Engineer: The target is small ribosomal subunit protein uS9 from Digenea: MQTVCNQPKEKPKAVQVFGRKKTATAVAHCKLGSGTIRVNGRPLDVLEPRPLLPKLMEPILLLGKHGLSNLDIRVRVSGGGRVAQIYAVRQAIAKSVVAFHQKYVDECSKNMIKEKFVQYDRSLLVADPRRCEPKKFGGSGARARYQKSYR

The starting binder is a nanobody, numbered sequentially along its chain: QVQLVESGGGLVQAGGSLRLSCAVSGRALRIILEGWFRQAPGKEREFVATIFQSDGSTLYADSVKGRFTISRDTAKNMVFLQMNSLKIEDTALYYCAVFPTGYYDDDDEGASRFYWGQGTQVTVSS

Here is the predicted structure of the unmutated complex.
Amino acid sequence: MQTVCNQPKEKPKAVQVFGRKKTATAVAHCKLGSGTIRVNGRPLDVLEPRPLLPKLMEPILLLGKHGLSNLDIRVRVSGGGRVAQIYAVRQAIAKSVVAFHQKYVDECSKNMIKEKFVQYDRSLLVADPRRCEPKKFGGSGARARYQKSYR
Amino acid sequence: QVQLVESGGGLVQAGGSLRLSCAVSGRALRIILEGWFRQAPGKEREFVATIFQSDGSTLYADSVKGRFTISRDTAKNMVFLQMNSLKIEDTALYYCAVFPTGYYDDDDEGASRFYWGQGTQVTVSS
């Protein structure tokens, strides 16, 4: 017995997610493709600072063939400093693959990938729960006043 | 087109050693990393070791730390994996991989994606 009523034909498969670090925001678009990754339309090693390139590559190494080979990931990143941008991109890549598997593949594959990321480094999927900027709550930065309500 | 050819796999007794080689051919590319992955029967391909072009730093999976060593011969465009103290659980098909920097478009060559070899079988017997 099979149920086909909710999936009559294949639609373009894509997801969009965000990664954040401090004031840096990365937006990742993940769609079916050949395993390519681009950031701001530029080669990955052009991103500065170069000593953090291994950090950027961590989610890519963890995904390997299974998680990446059929996906293309495009990332736009802006705001924050260069270090924060690397971490934002890093998070956006990881979240985009998890989201793609959740929406278009299955829960089992999504959970396997999610557990790999969490076991390696929780920050791949979860933004830093603390805001480091010293701002009043109206501007979202006073950690002491509402630290629990914006995580 | 980038091609990778692994060699050096085979049958070895537990506790033994093997040295895998990977020849990278095609065109000269700016490489972010070269590495080794492996896939045991019924399992996903998993990261084993990588060496970064930028500073020669290495990263190893916890399961192989202290036993495996990745190295590179830039003059010969070769990457090596020295595997010592082999265990039965190291039995797998071992793949060489490179990840180029890519260019501004999705050109056929040097795109920012993994390029894989065909794999070389390593079998560890007791």
């Amino acid at each position: 017995m099979q149920t086909v009523c909710n999936q009559p034909k294949e639609k373009p498969k894509a997801v969009q997610v965000f990664g954040r670090k401090k004031t840096a925001t990365a937006v990742a678009h993940c769609k079916l493709g050949s395993g390519t990754i681009r950031v701001n339309g530029r080669p990955l090693d052009v991103l500065e600072p170069r000593p953090l390139l291994p950090k950027l590559m961590e989610p890519i190494l963890l995904l390997g063939k299974h998680g990446l080979s059929n996906l293309d990931i495009r990332v736009r990143v802006s705001g924050g400093g260069r270090v924060a941008q690397i971490y934002a991109v890093r998070q956006a890549i990881a979240k985009s693959v998890v989201a793609f598997h959740q929406k278009y593949v299955d829960e089992c594959s999504k959970n396997m990938i999610k557990e790999k990321f969490v076991q390696y480094d929780r920050s791949l999927l979860v933004a830093d729960p603390r805001r480091c900027e010293p701002k009043k709550f109206g501007g979202s930065g006073a950690r002491a006043r509402y630290q629990k309500s914006y995580r | 087109q980038v091609q990778l050819v692994e060699s050096g796999g085979g049958l070895v007794q537990a506790g033994g050693s093997l040295r895998l080689s990977c020849a990278v051919s095609g065109r000269a590319l700016r490489i972010i990393l070269e590495g080794w992955f492996r896939q045991a029967p019924g399992k996903e391909r998993e990261f084993v070791a990588t060496i970064f072009q930028s500073d020669g730093s290495t990263l190893y999976a916890d399961s192989v730390k202290g036993r495996f060593t990745i190295s590179r011969d830039t003059a010969k465009n070769m990457v090596f994996l020295q595997m010592n103290s082999l265990k039965i659980e190291d039995t797998a098909l071992y793949y060489c991989a490179v990840f180029p920097t890519g260019y501004y478009d999705d050109d056929d060559e040097g795109a920012s994606r993994f390029y894989w070899g065909q794999g070389t079988q390593v079998t560890v017997s007791s």

Analyst: All structures and outcomes here come from a prediction model, so real binding may differ.

Engineer: In the first trial, what do the binder mutations Phe52 to Trp and Tyr103 to Phe do to affinity?

Analyst: They sharply reduce predicted affinity, leaving no reliable pose, so the starting design remains the reference. Phe52 in CDR2 rests on target Pro54 and Met57, where tryptophan may be too bulky. Tyr103 only grazes the target.

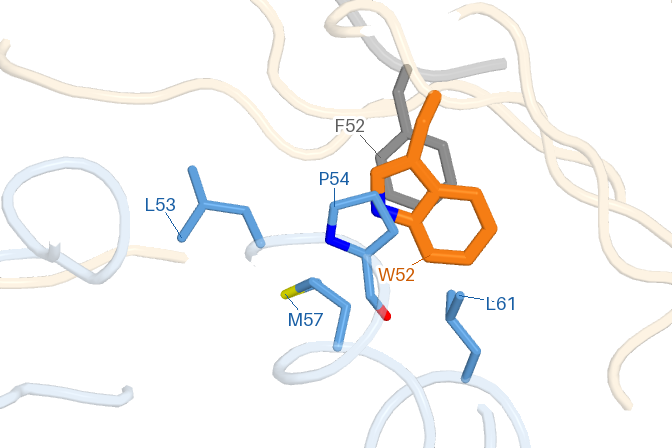
Phe52 to Trp near target Pro54 and Met57, with the old side chain gray, the new one orange and target residues blue. In every panel, a dashed line is a polar contact in that particular model; the text counts only contacts that most of the models share.

Engineer: Is Ser57 to Phe with Phe114 to Tyr an upgrade or a downgrade?

Analyst: A large predicted downgrade, with no dependable placement. Phe114 in CDR3 lies against target Ile60, Leu61 and Leu68, a greasy patch that may not welcome a hydroxyl. Ser57 merely brushes target Pro54.

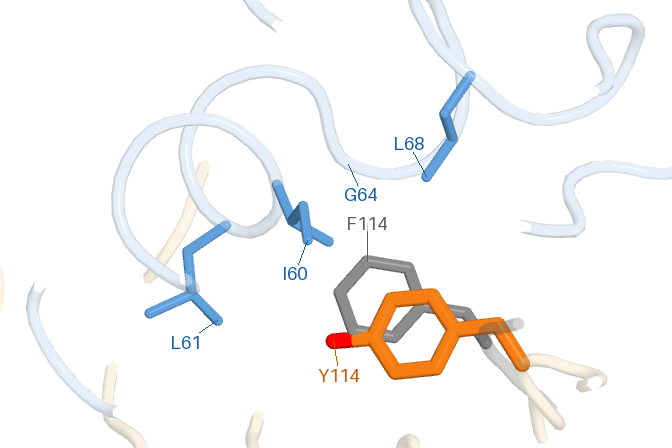
Phe114 to Tyr, overlaid on the reference pose, near target Ile60, Leu61 and Leu68.

Engineer: Which way do Phe52 to Asn, Leu59 to Ile and Tyr104 to Phe shift affinity?

Analyst: Steeply downward in the prediction, and the pose becomes uncertain. Small, polar asparagine probably cannot replace the ring covering target Pro54 and Met57. The other two positions have little or no contact to lose.

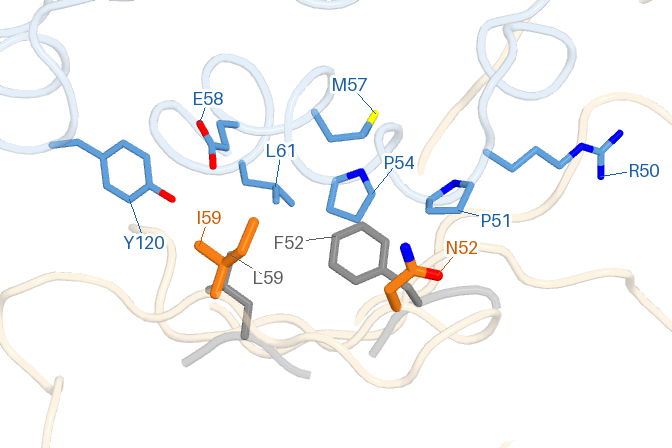
Phe52 to Asn and Leu59 to Ile near target Pro54, Met57 and Leu61.

Engineer: True or false: Arg30 to Lys, Ile32 to Phe, Leu33 to Glu and Asp106 to Ala cost binding.

Analyst: True, a heavy loss is expected, with no trustworthy pose. In CDR1, Arg30 pairs with target Asp45, while Ile32 and Leu33 both touch target Met57. Extra bulk or a charge could upset that packing.

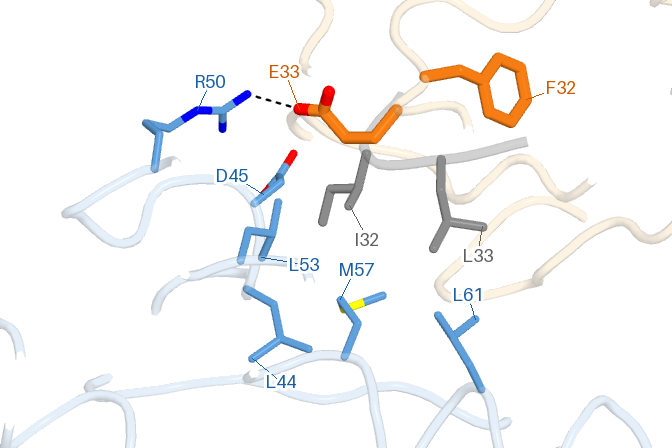
Leu33 to Glu and Ile32 to Phe near target Leu53, Met57 and Leu61.

Engineer: Can Thr101 to Asp with Phe114 to Met be regarded as beneficial?

Analyst: No, it is modelled as very detrimental, and no clear pose emerges. Thr101 touches target Asp45, which could repel another aspartate, and methionine lacks the broad hydrophobic face of Phe114.

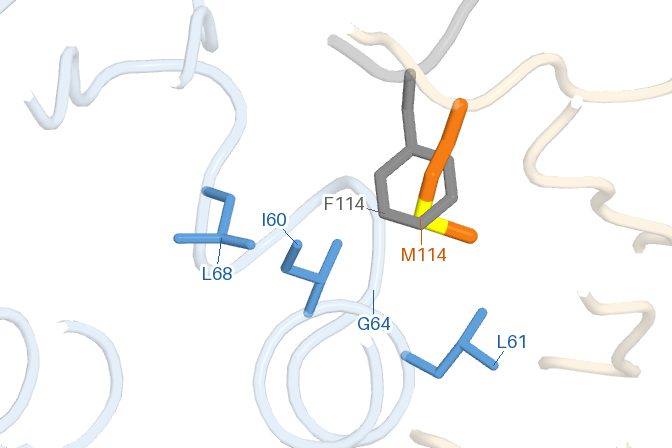
Phe114 to Met near target Ile60, Leu61 and Leu68.

Engineer: Does Ser54 to Tyr with Tyr103 to Leu improve binding, or is it a liability?

Analyst: It improves predicted binding and becomes the reference. Ser54 in CDR2 has no lasting contact, whereas tyrosine reaches target Arg50 and Pro51, both good partners for a ring. Position 103 still only grazes target Pro43, so the tyrosine is the likelier contributor.

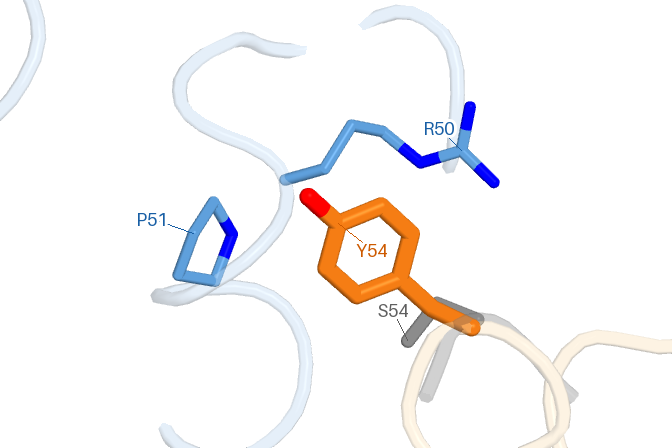
Ser54 to Tyr beside target Arg50 and Pro51.

Engineer: What do Ile31 to Arg, Leu33 to Ala and Glu109 to Gly do to affinity?

Analyst: They greatly reduce predicted affinity, and the placement is unreliable. Of the original residues only Leu33 holds steady contacts, with target Met57 and Leu61, but that doesn't establish which mutation is responsible.

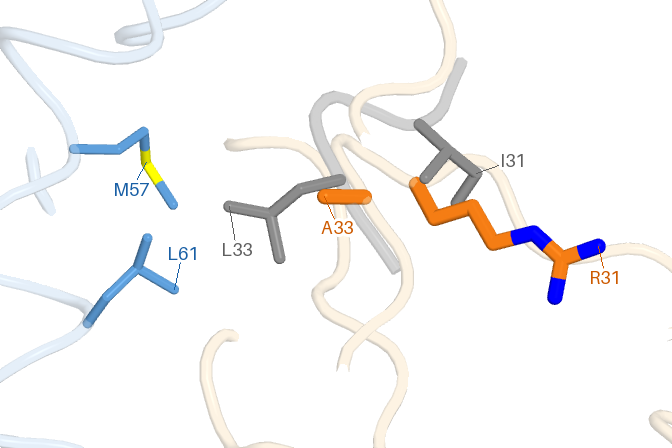
Leu33 to Ala and Ile31 to Arg, with target Met57 and Leu61.

Engineer: Are Leu59 to Gln, Asp105 to Pro and Arg113 to Phe together an upgrade or a downgrade?

Analyst: A severe computed downgrade, without a convincing pose. Arg113 lies along target Gly35 and Thr36, a small, polar surface that may suit phenylalanine poorly. Proline could also reshape CDR3.

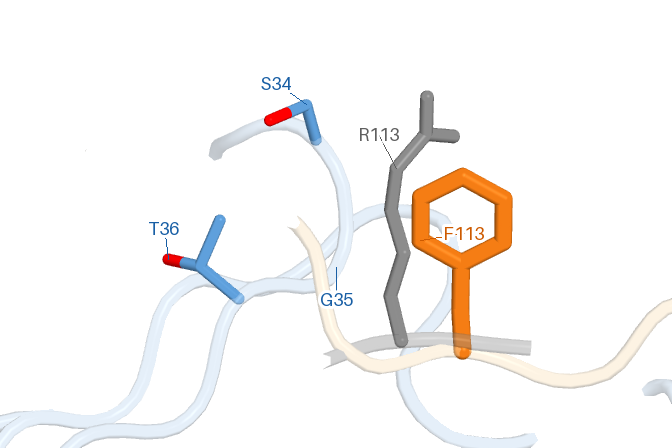
Arg113 to Phe near target Ser34, Gly35 and Thr36.

Engineer: Predict the direction for Leu33 to Ala, Gln53 to Glu and Ser57 to Arg.

Analyst: Downward; affinity likely drops a long way. Ala33 loses target Leu61 and scarcely reaches Met57. Glu53 makes no steady contact, and Arg57 just skims target Pro54. Thinner packing may contribute, despite a new salt bridge from binder Asp108 to target Arg38.

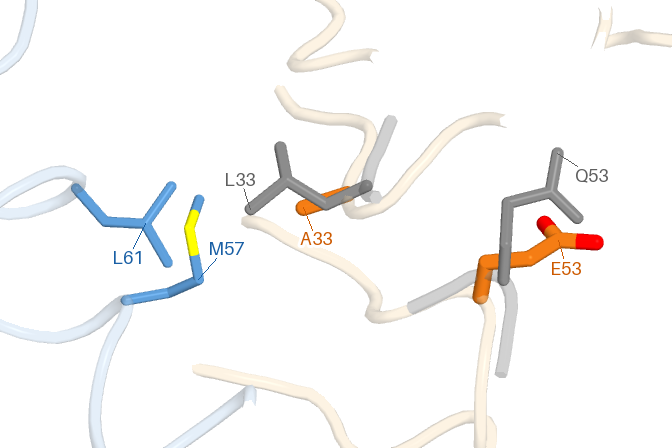
Leu33 to Ala and Gln53 to Glu, with target Met57 and Leu61.

Engineer: True or false: Ile32 to Arg, Ser57 to Leu, Ser112 to Arg and Phe114 to Met cost binding.

Analyst: True, much of the predicted binding goes, along with any definite pose. Arginine brings a long, charged chain to where Ile32 meets target Leu53 and Met57. Another could disturb the backbone hydrogen bond between Ser112 and target Ile37.

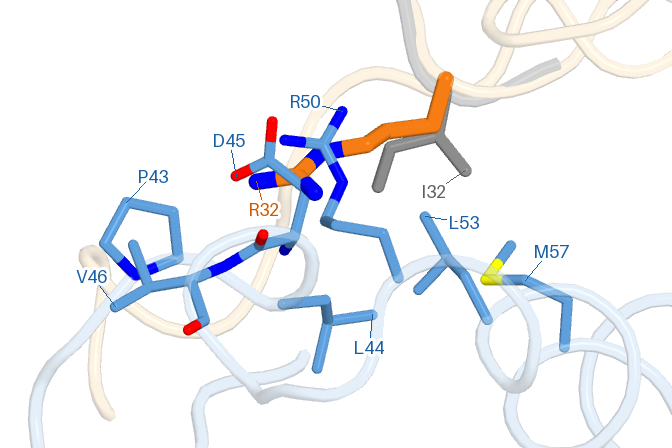
Ile32 to Arg, overlaid on the reference pose, near target Asp45, Leu53 and Met57.

Engineer: Are Arg30 to His, Ile32 to Phe and Phe114 to Leu beneficial?

Analyst: No, they are predicted to be highly detrimental, leaving the pose unresolved. Shorter, mostly neutral histidine would probably give up the salt bridge to target Asp45, and both hydrophobic swaps change shapes that already fit.

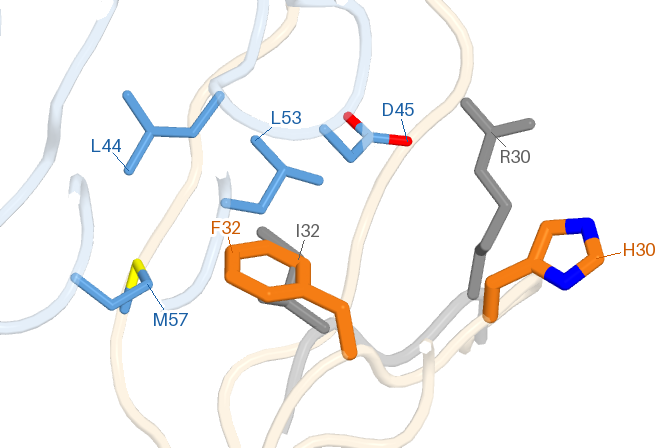
Ile32 to Phe and Arg30 to His near target Asp45, Leu53 and Met57.

Engineer: Do Ile32 to Arg, Leu103 to Gln, Arg113 to Phe and Phe114 to Tyr improve binding, or are they a liability?

Analyst: A major predicted liability, with no credible pose. Positions 32 and 114 both bring polar groups to largely hydrophobic surfaces, a plausible cause, though neither mutation is isolated.

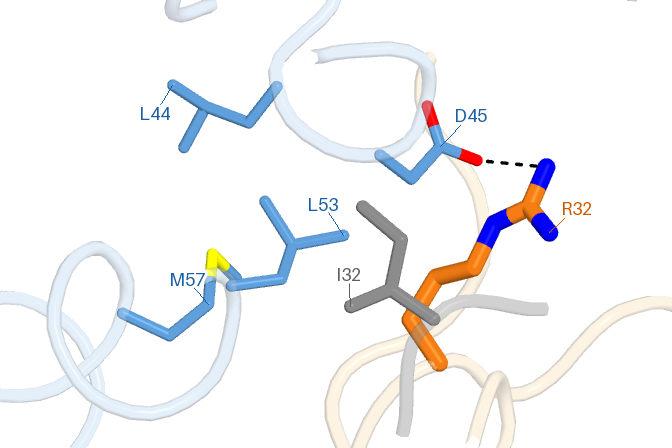
Ile32 to Arg near target Leu44, Leu53 and Met57.

Engineer: What happens to affinity with Ile32 to Arg, Tyr54 to Gln and Arg113 to Lys?

Analyst: It falls sharply in the model, which cannot place the binder confidently. Besides adding charge at position 32, this removes the ring lying against target Arg50 and Pro51.

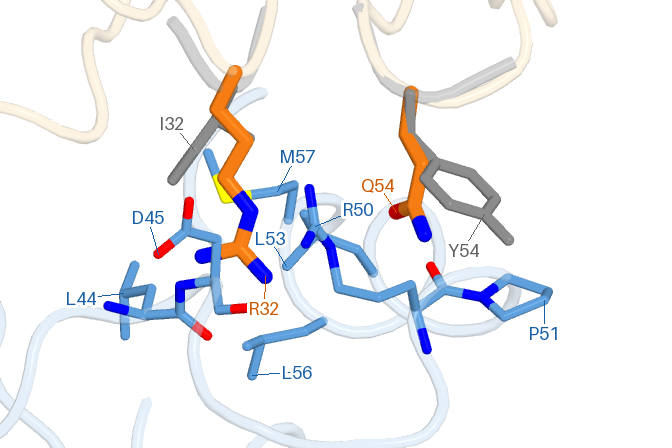
Ile32 to Arg and Tyr54 to Gln, overlaid on the reference pose, near target Arg50, Pro51 and Met57.

Engineer: Are Gln53 to Glu, Ser57 to Arg and Pro100 to Ala an upgrade or a downgrade?

Analyst: A predicted upgrade, and the new reference. The pose shifts, and Arg57 now lies against target Pro51 and Pro54, hydrogen bonding to the Pro51 backbone. Glu53 and Ala100 make no steady contact. The same two CDR2 mutations fare badly alongside Leu33 to Ala, so context matters; removing the proline may let CDR3 settle differently.

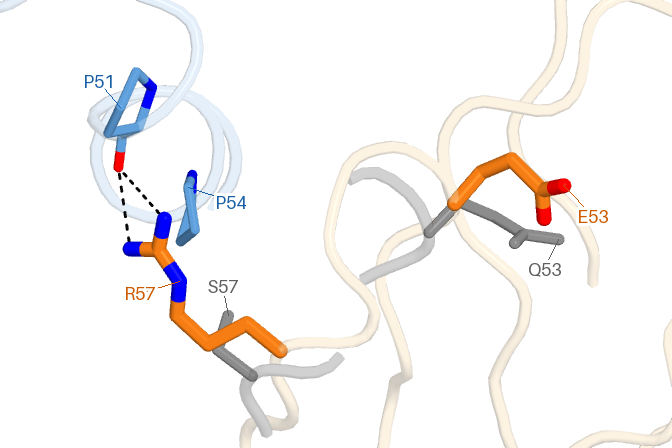
Ser57 to Arg and Gln53 to Glu, with target Pro51 and Pro54.

Engineer: Which way do Ala28 to Gly, Leu33 to Ala, Tyr104 to Asp and Gly110 to Phe move affinity?

Analyst: Upward; affinity likely rises, and this becomes the reference. In CDR3, position 104 goes from no steady contact to a salt bridge with target Arg38. Phe110 replaces glancing contacts with packing on target Pro43 and a backbone hydrogen bond to Arg38. These gains may outweigh Ala33 losing target Met57 and Leu61, so leucine is not essential there. Gly28 stays clear of the target.

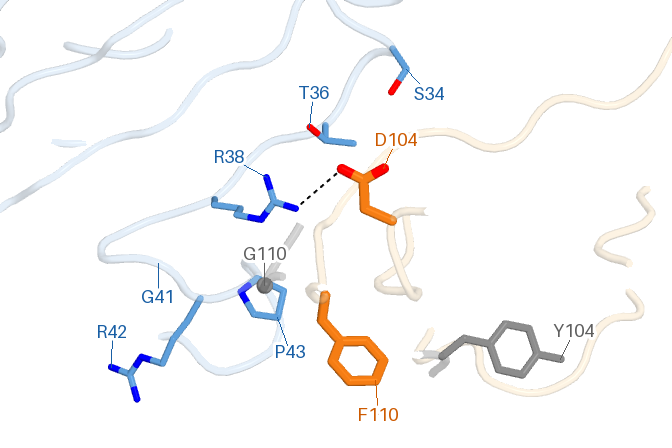
Gly110 to Phe and Tyr104 to Asp near target Arg38 and Pro43.

Engineer: True or false: Leu59 to Arg, Thr101 to Pro and Ala111 to Leu cost binding.

Analyst: True, the expected loss is large. Pro101 loses threonine's hydrogen bond to target Asp45, and Phe110 loses its bond to target Arg38. Leu111 reaches no new partners. A distorted CDR3 may outweigh the salt bridge Arg59 gains with target Glu58.

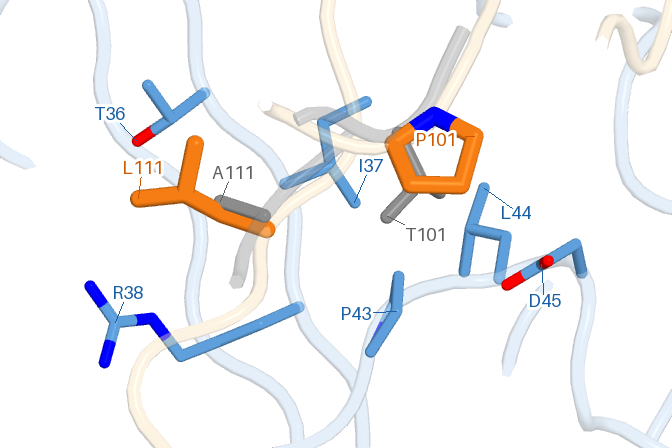
Ala111 to Leu and Thr101 to Pro near target Thr36, Arg38 and Asp45.

Engineer: Can Phe52 to Val with Ala111 to Val be called beneficial?

Analyst: No, it is computed to be strongly detrimental. Val52 keeps target Pro54 but loses Met57, probably being too short. Val111 touches target Thr36 and Arg38 as alanine does, while binder Asp107 loses its salt bridge to target Arg74.

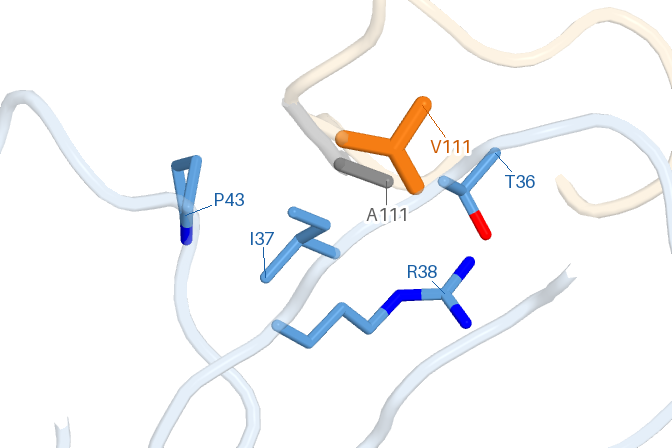
Ala111 to Val near target Thr36 and Arg38.

Engineer: Does Ile32 to Gln with Phe52 to Tyr improve binding, or is it a liability?

Analyst: A predicted liability, plain but milder than the other losses. Gln32 keeps target Asp45 but lets go of Leu44, Leu53 and Met57. Tyr52 retains the ring's contacts and adds target Leu61, so the lost hydrophobic packing is the likelier cause.

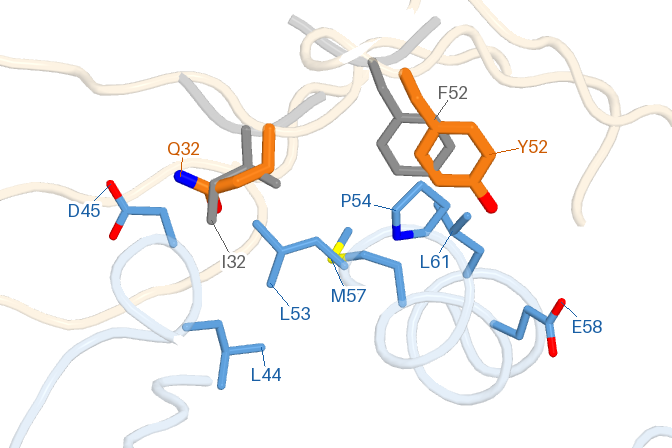
Phe52 to Tyr and Ile32 to Gln near target Leu44, Leu53, Met57 and Leu61.

Engineer: Which design is best overall?

Analyst: The current reference, with a confident pose and far better predicted binding than the start. It carries Gly28, Ala33, Glu53, Tyr54, Arg57, Ala100, Leu103, Asp104 and Phe110: QVQLVESGGGLVQAGGSLRLSCAVSGRGLRIIAEGWFRQAPGKEREFVATIFEYDGRTLYADSVKGRFTISRDTAKNMVFLQMNSLKIEDTALYYCAVFATGLDDDDDEFASRFYWGQGTQVTVSS

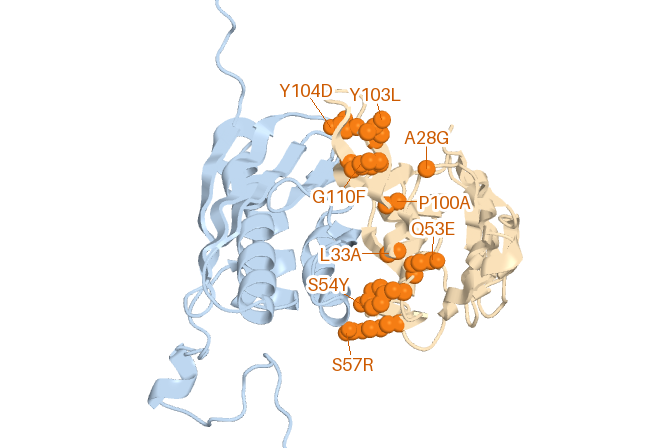
The final complex, with the target pale blue, the binder pale orange and side chains that differ from the start as orange spheres.

Engineer: What does this target want from a binder?

Analyst: The predictions favor well-fitted hydrophobic side chains on the target's helical surface around Leu44, Met57, Ile60 and Leu61, supplied by binder Ile32, Phe47, Phe52, Phe99 and Phe114. At the edges, they favor the rings of binder Tyr54 and Phe110 against target Pro51 and Pro43, respectively.

Polar partners complete the interface: binder Arg30 and Thr101 for target Asp45, acidic residues at binder 104 and 107 for target Arg38, and binder Ser112 pairing with the backbone of target Ile37.

They argue against polar or bulkier residues at binder 32, losing the ring at 52, replacing Phe114, proline at 101 and enlarging Ala111. Every trial combines mutations, so each individual preference remains an inference.